# Mutating a minibinder against a bacterial EthD domain-containing protein

The target is a bacterial EthD domain-containing protein.

Target sequence: MIFMSQSGITDPKQQAAWDRWYLDHLQVMLTVDGIESAQRFELLQGHASPSLAIYSIASPEVFQDAYYLRIRGMGAWLPLIDREHYHRNLFTGLDIAPEVPDTGVLLVADRHEPEPMRAGSVWTWLEAAGLDRSTPYRGIAVVPSASALDVPGTDVASYRPVTGRLCA

Starting binder: SRELTPEEREEFERQVILLEERLDVLARKDPEQASQIRFKLDVLFYAIESGEITLDDFKDPNVLKRYFGPKEMKAILALINQ

Every structure here, and every gain, loss or lack of change, is predicted by computation rather than measured.

## Candidate 1: E13N

Glu13, on the binder's first helix, rests against target Ala66 and Leu69. With asparagine there, the design ranks higher and becomes the current lead. Asn13 keeps only the Leu69 contact, and binder Arg9 no longer holds its charge close to target Arg70. A neutral residue may suit this nonpolar patch better than an acid.

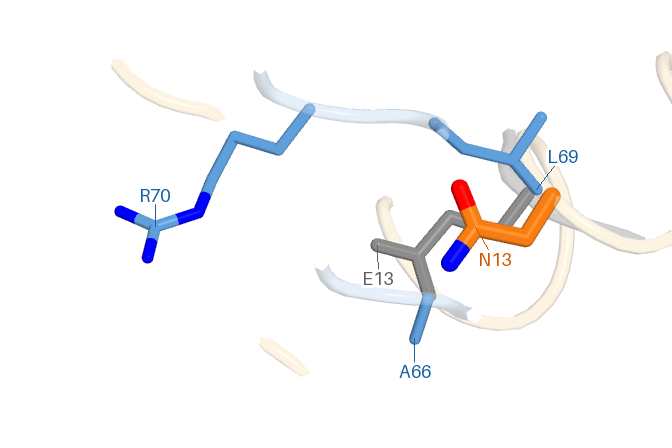
E13N, with the old side chain in gray, the new one in orange, and target Ala66, Leu69 and Arg70 in blue. Here and below, any dashes link polar atoms that lie close in one sampled model; only those that persist from model to model count as bonds in the text.

## Candidate 2: S35Y+F39M

On the binder's second helix, Ser35 hydrogen-bonds to target His87 and Asp132, while Phe39 lies against target Ile81, Arg83 and Tyr86. The double mutation leaves the ranking about level and is not kept. Tyr35 bonds to the target backbone at Arg83 and Tyr86, but Met39 gives up Ile81, so gains and losses may cancel.

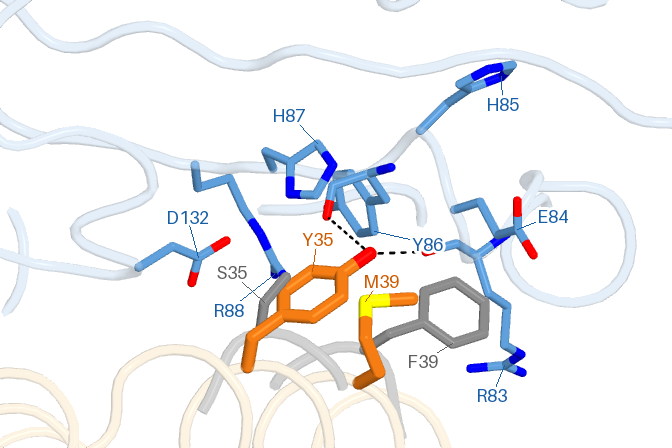
S35Y+F39M beside target Arg83, Tyr86, His87 and Asp132.

## Candidate 3: I17M+S35Y

The same replacement of Ser35 now accompanies a mutation of Ile17, which touches target Gln64 and Leu69 from helix 1. The predicted loss is large. Met17 loses Leu69, while Tyr35 makes its backbone bonds again. Because Tyr35 is tolerated in the previous pairing, suspicion falls on the flexible methionine, though neither mutation is tested alone.

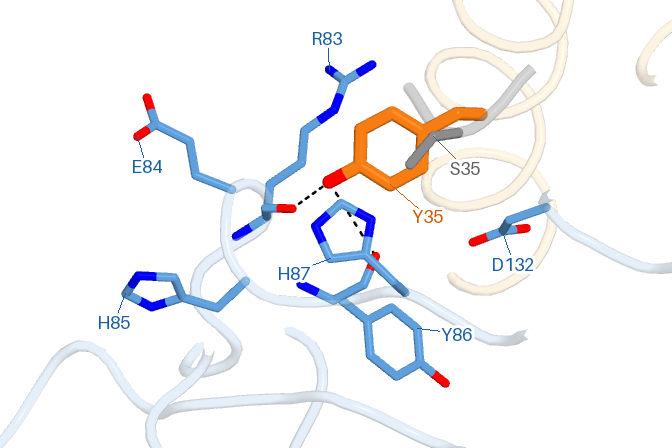
S35Y with target Arg83, Tyr86, His87 and Asp132.

## Candidate 4: R9W

Binder Arg9, in helix 1, leans on target Arg70. Tryptophan makes no appreciable difference, and the current lead stands. The indole lies against the same arginine, apparently trading one contact for an equivalent one.

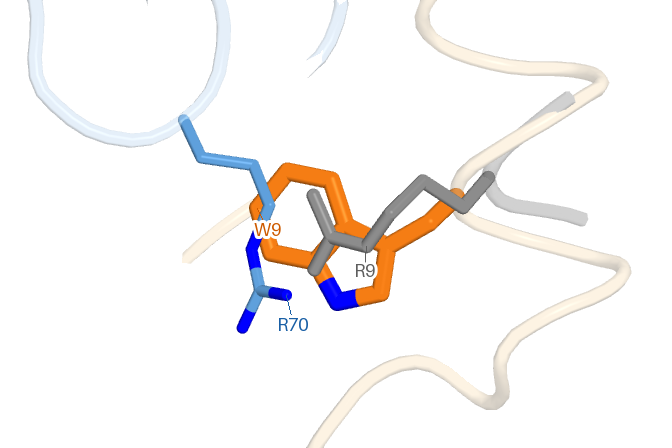
R9W next to target Arg70.

## Candidate 5: R9A+N13V

Binder Arg9 and Asn13 touch target Arg70 and Leu69, respectively. Changing them to alanine and valine is expected to hurt. Ala9 makes no lasting contact, and although Val13 covers target Ala66 and Leu69, binder Ile17 slips off Leu69. Either lost contact could contribute.

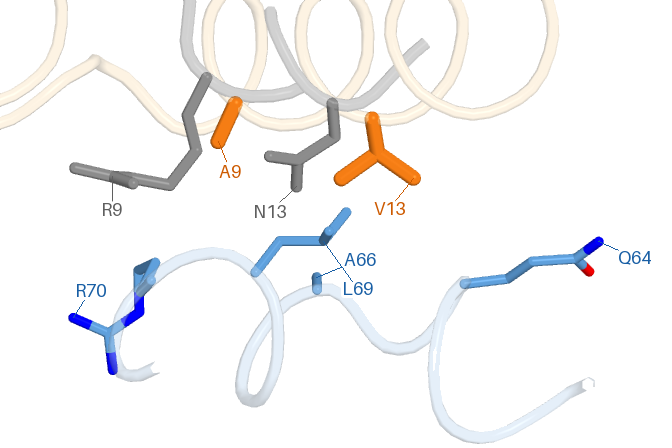
R9A+N13V near target Gln64, Ala66, Leu69 and Arg70.

## Candidate 6: I76V

Ile76 sits in the binder's fifth helix, without any persistent target contact. Valine ranks about the same and is not adopted. It too stays clear of the target, which probably explains why removing a methyl group matters so little.

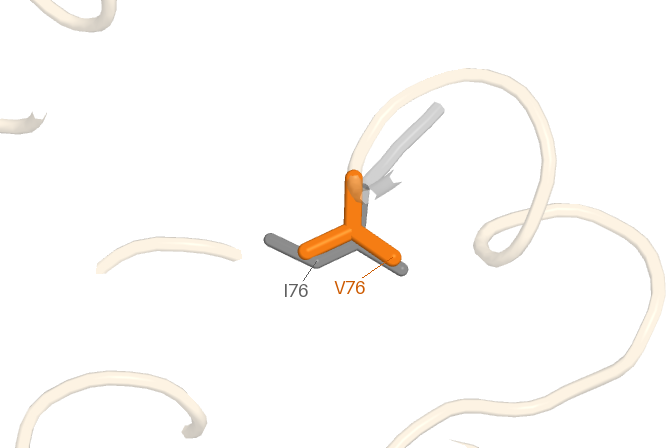
I76V, with no target residue near enough to show.

## Candidate 7: V16I+D42E

Val16 in helix 1 only grazes target Leu69 and Arg72. Asp42 in helix 2 forms a salt bridge with target Arg72 and a hydrogen bond with target Tyr86. Lengthening both side chains brings a predicted gain, and the two mutations join E13N in the current lead.

Ile16 remains marginal to the interface. Glu42 keeps the Tyr86 bond, moves its salt bridge to target Arg88, touches target Leu78 and bonds to the backbone of target Met74. The acid's extra reach is the likelier explanation, but its effect cannot be separated from that of Ile16.

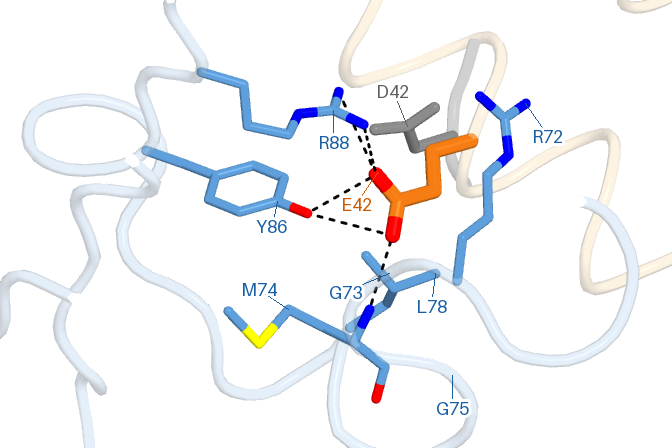
D42E among target Arg72, Met74, Leu78, Tyr86 and Arg88.

## Candidate 8: R38H+Y46H

Arg38, in helix 2, pairs with target Asp132, bonds to the backbone of target Leu131 and lies against target Arg88. Further along, binder Tyr46 covers target Gly75, Ala76 and Leu78. With histidine at both positions, the candidate ranks lower. His38 hydrogen-bonds to Arg88 and Asp132 but loses the salt bridge and Leu131, and His46 loses Ala76. Both replacements may simply be too short.

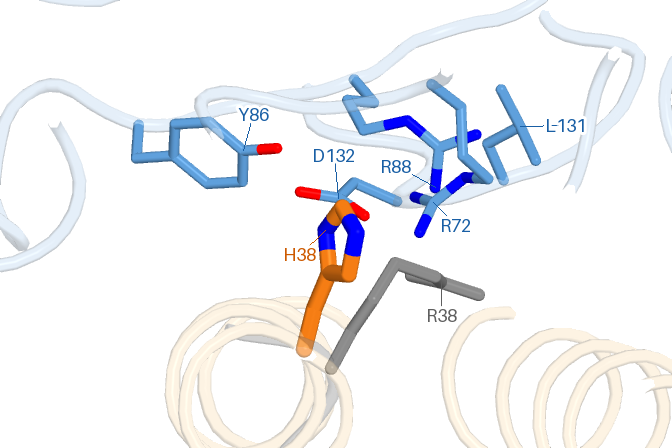
R38H with target Tyr86, Arg88, Leu131 and Asp132.

## Candidate 9: A27K

Ala27, in helix 1, sits against target Arg133. Lysine here is expected to hurt badly. It reaches the backbone of target Asp132, but Arg133 loses both its salt bridge with binder Asp24 and its packing with binder Arg28. A long, positive side chain beside that arginine probably disrupts more than its new hydrogen bond repays.

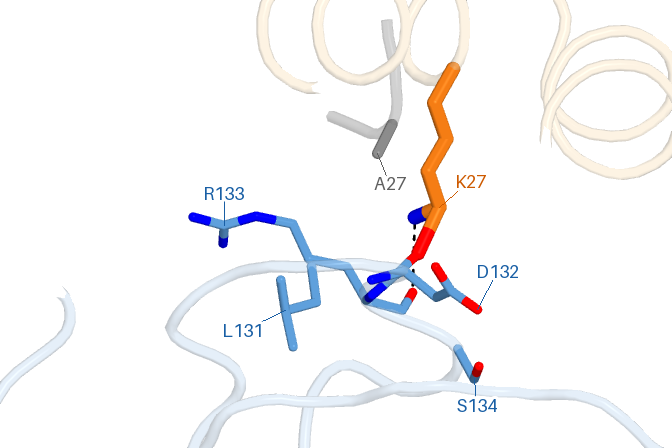
A27K beside target Asp132 and Arg133.

## Candidate 10: R9V+V43L

In the current lead, Arg9 lies near the like charge of target Arg70, and Val43 in helix 2 touches target Leu78. Mutating both gives a predicted loss. Val9 has no stable partner on the target, Leu43 still meets Leu78, and binder Glu42 loses its bond to target Met74. The larger leucine might shift its neighbors, but the contacts offer no clear cause.

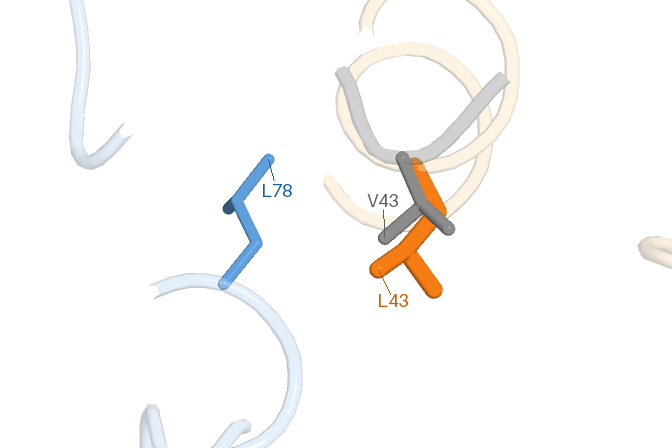
V43L against target Leu78.

## Candidate 11: S35T

Binder Ser35 touches target Asp132 and hydrogen-bonds to it. Threonine is essentially neutral, so serine stays. Thr35 keeps the contact without the bond, and binder Glu42 exchanges its hydrogen bonds to target Met74 and Tyr86 for a salt bridge with target Arg72. This polar network seems able to rearrange at little cost.

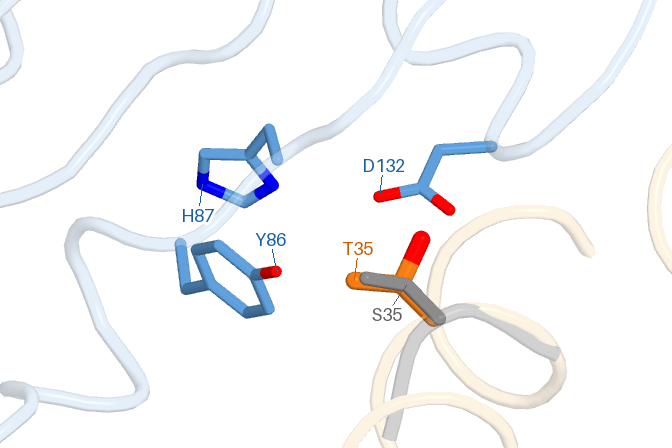
S35T near target Tyr86, His87 and Asp132.

## Candidate 12: R38D

This mutation reverses the charge of binder Arg38, which holds target Leu131 and Asp132 while sitting close to the positive target Arg88. The design ranks lower. Asp38 does pair with Arg88, but binder Glu42 loses that partner, the Leu131 contacts disappear, and the new acid faces Asp132. Relieving one repulsion appears to create another while sacrificing useful bonds.

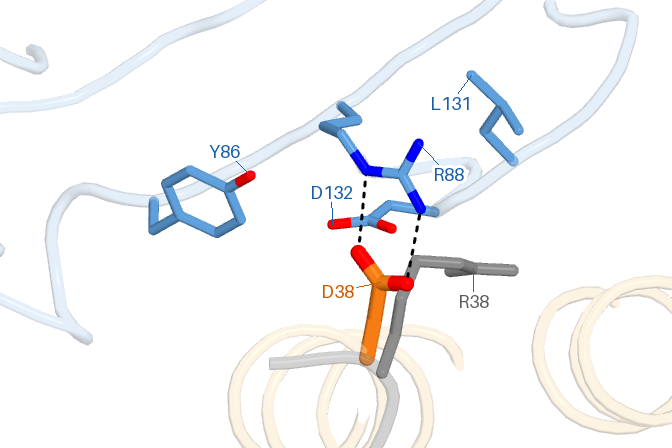
R38D with target Arg88, Leu131 and Asp132.

## Candidate 13: R9D+D24T

On helix 1, Arg9 is near target Arg70, and Asp24 forms a salt bridge with target Arg133. Together, these replacements are expected to hurt. Asp9 gains a salt bridge to Arg70, whereas Thr24 merely brushes target Gly130, Leu131 and Arg133. The new ion pair plausibly counts for less than the one surrendered.

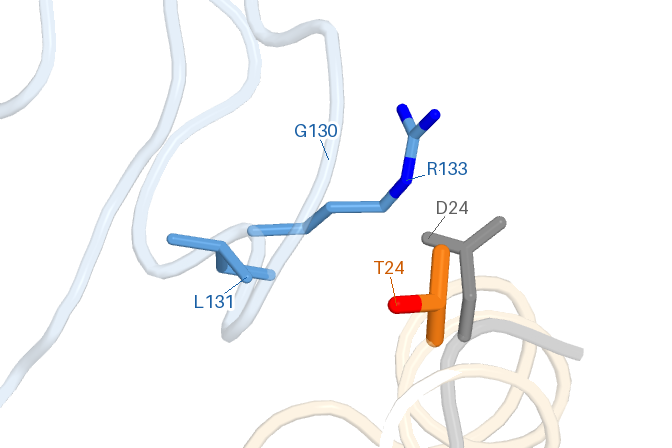
D24T near target Gly130, Leu131 and Arg133.

## Candidate 14: A27V+R38I

Binder Ala27 touches target Arg133, and binder Arg38 engages Leu131 and Asp132 in the same target loop. With branched, nonpolar residues at both sites, the candidate ranks far lower. The binder cannot be placed reliably on the target, so there are no new contacts to interpret. Disturbing two holds on one loop is a possible cause.

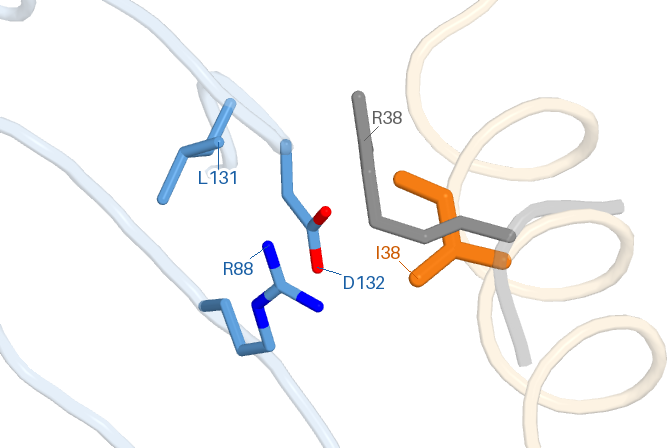
R38I with target Arg88, Leu131 and Asp132.

## Candidate 15: N13Q+F39Y

Binder Asn13 meets target Leu69, and binder Phe39 rests on target Ile81, Arg83 and Tyr86. These conservative mutations leave the ranking much as it is, and neither is carried forward. Gln13 adds a bond to the backbone of target Ala66, while Tyr39 loses Ile81. The changes may offset each other, or each may matter little.

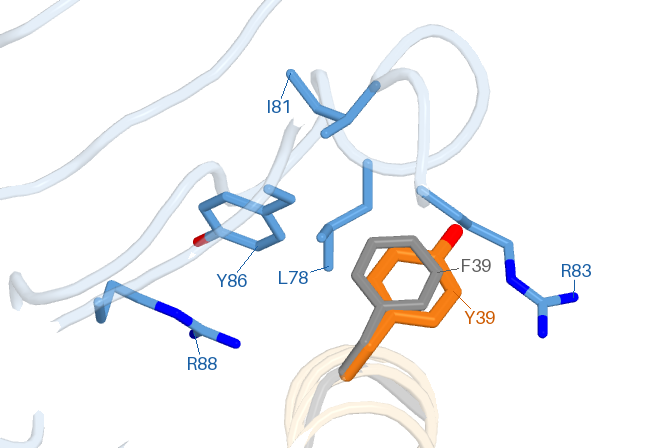
F39Y beside target Ile81, Arg83 and Tyr86.

## Candidate 16: S35V+R38Q

Binder Ser35 and Arg38 both bond to target Asp132, and the arginine also holds target Leu131. Replacing them produces a large predicted loss. Val35 touches target His87, and Gln38 lies against target Tyr86 and Asp132, but neither bonds to the aspartate. Depriving that carboxylate of both partners is a likely reason.

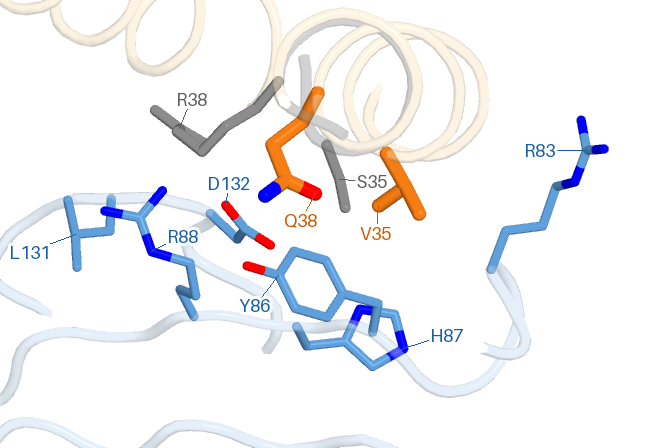
S35V+R38Q among target Tyr86, His87, Leu131 and Asp132.

## Candidate 17: D24Y

Binder Asp24, the salt-bridge partner of target Arg133, becomes tyrosine. This candidate ranks far below the current lead. The ring settles on target Leu131, but the salt bridge is gone, binder Ala27 leaves Arg133, and binder Ser35 leaves target Asp132. Taken with the D24T pairing, this suggests that the acid helps keep the target loop in register.

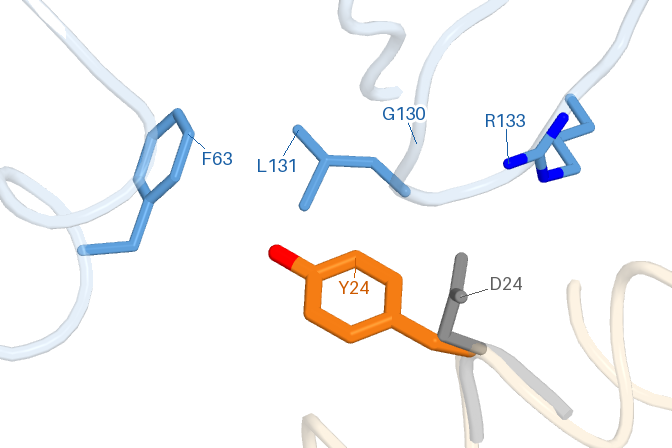
D24Y near target Gly130, Leu131 and Arg133.

## Candidate 18: P31H+Y46A

In helix 2, Pro31 skims target Asp132 and Arg133, while Tyr46 spreads over target Gly75, Ala76 and Leu78. The combined mutation is expected to hurt. His31 finds target Ser134, but Ala46 retains only a faint contact with Leu78. Losing the ring's broad coverage probably matters, although replacing the proline could also contribute.

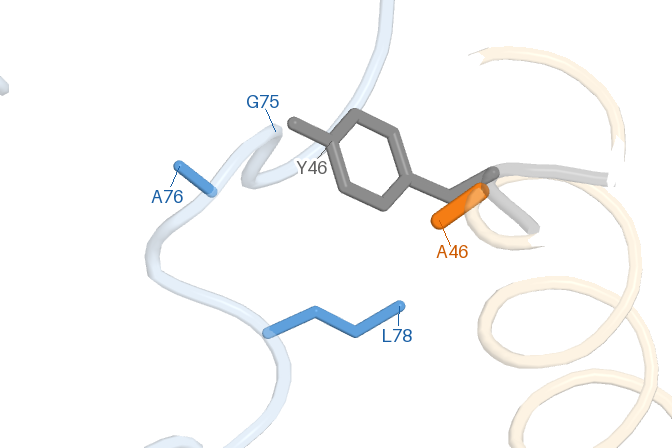
Y46A with target Gly75, Ala76 and Leu78.

## The design carrying E13N+V16I+D42E

The best design overall is candidate 7, which ranks higher than the starting binder and has a confidently predicted interface.

Final sequence: SRELTPEEREEFNRQIILLEERLDVLARKDPEQASQIRFKLEVLFYAIESGEITLDDFKDPNVLKRYFGPKEMKAILALINQ

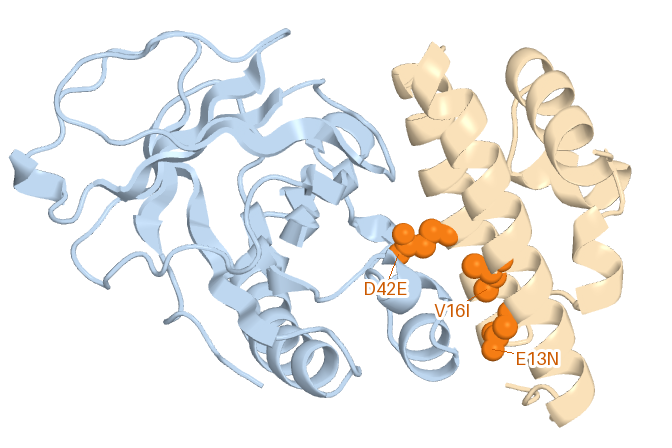
The final complex, with the target in pale blue, the binder in pale orange, and the E13N+V16I+D42E side chains as orange spheres.

## What this target wants from a binder

The predictions favor a binder that complements the target's Leu131–Arg133 loop, with an acid at binder position 24, a small residue at 27 and arginine at 38. Every candidate that alters one of these ranks lower, and single mutations support each of the three. Binder position 35 accepts serine or threonine.

Along the rest of helix 2, the favored design has glutamate at 42, reaching target Tyr86 and Arg88, a gain seen only together with binder Ile16. It keeps a large, mostly nonpolar side chain at 39, with Val43 and Tyr46 covering target Leu78. On helix 1, a neutral amide at 13 is preferred to glutamate, and Ile17 covers target Leu69. The evidence for binder positions 17, 39, 43 and 46 comes only from paired mutations.

The predictions argue against lysine at binder position 27, an acid at 38 and trading the Asp24 salt bridge for aromatic packing. They also give no support to removing a charge merely because a like charge is nearby, since no candidate that replaces binder Arg9 or Arg38 ranks higher.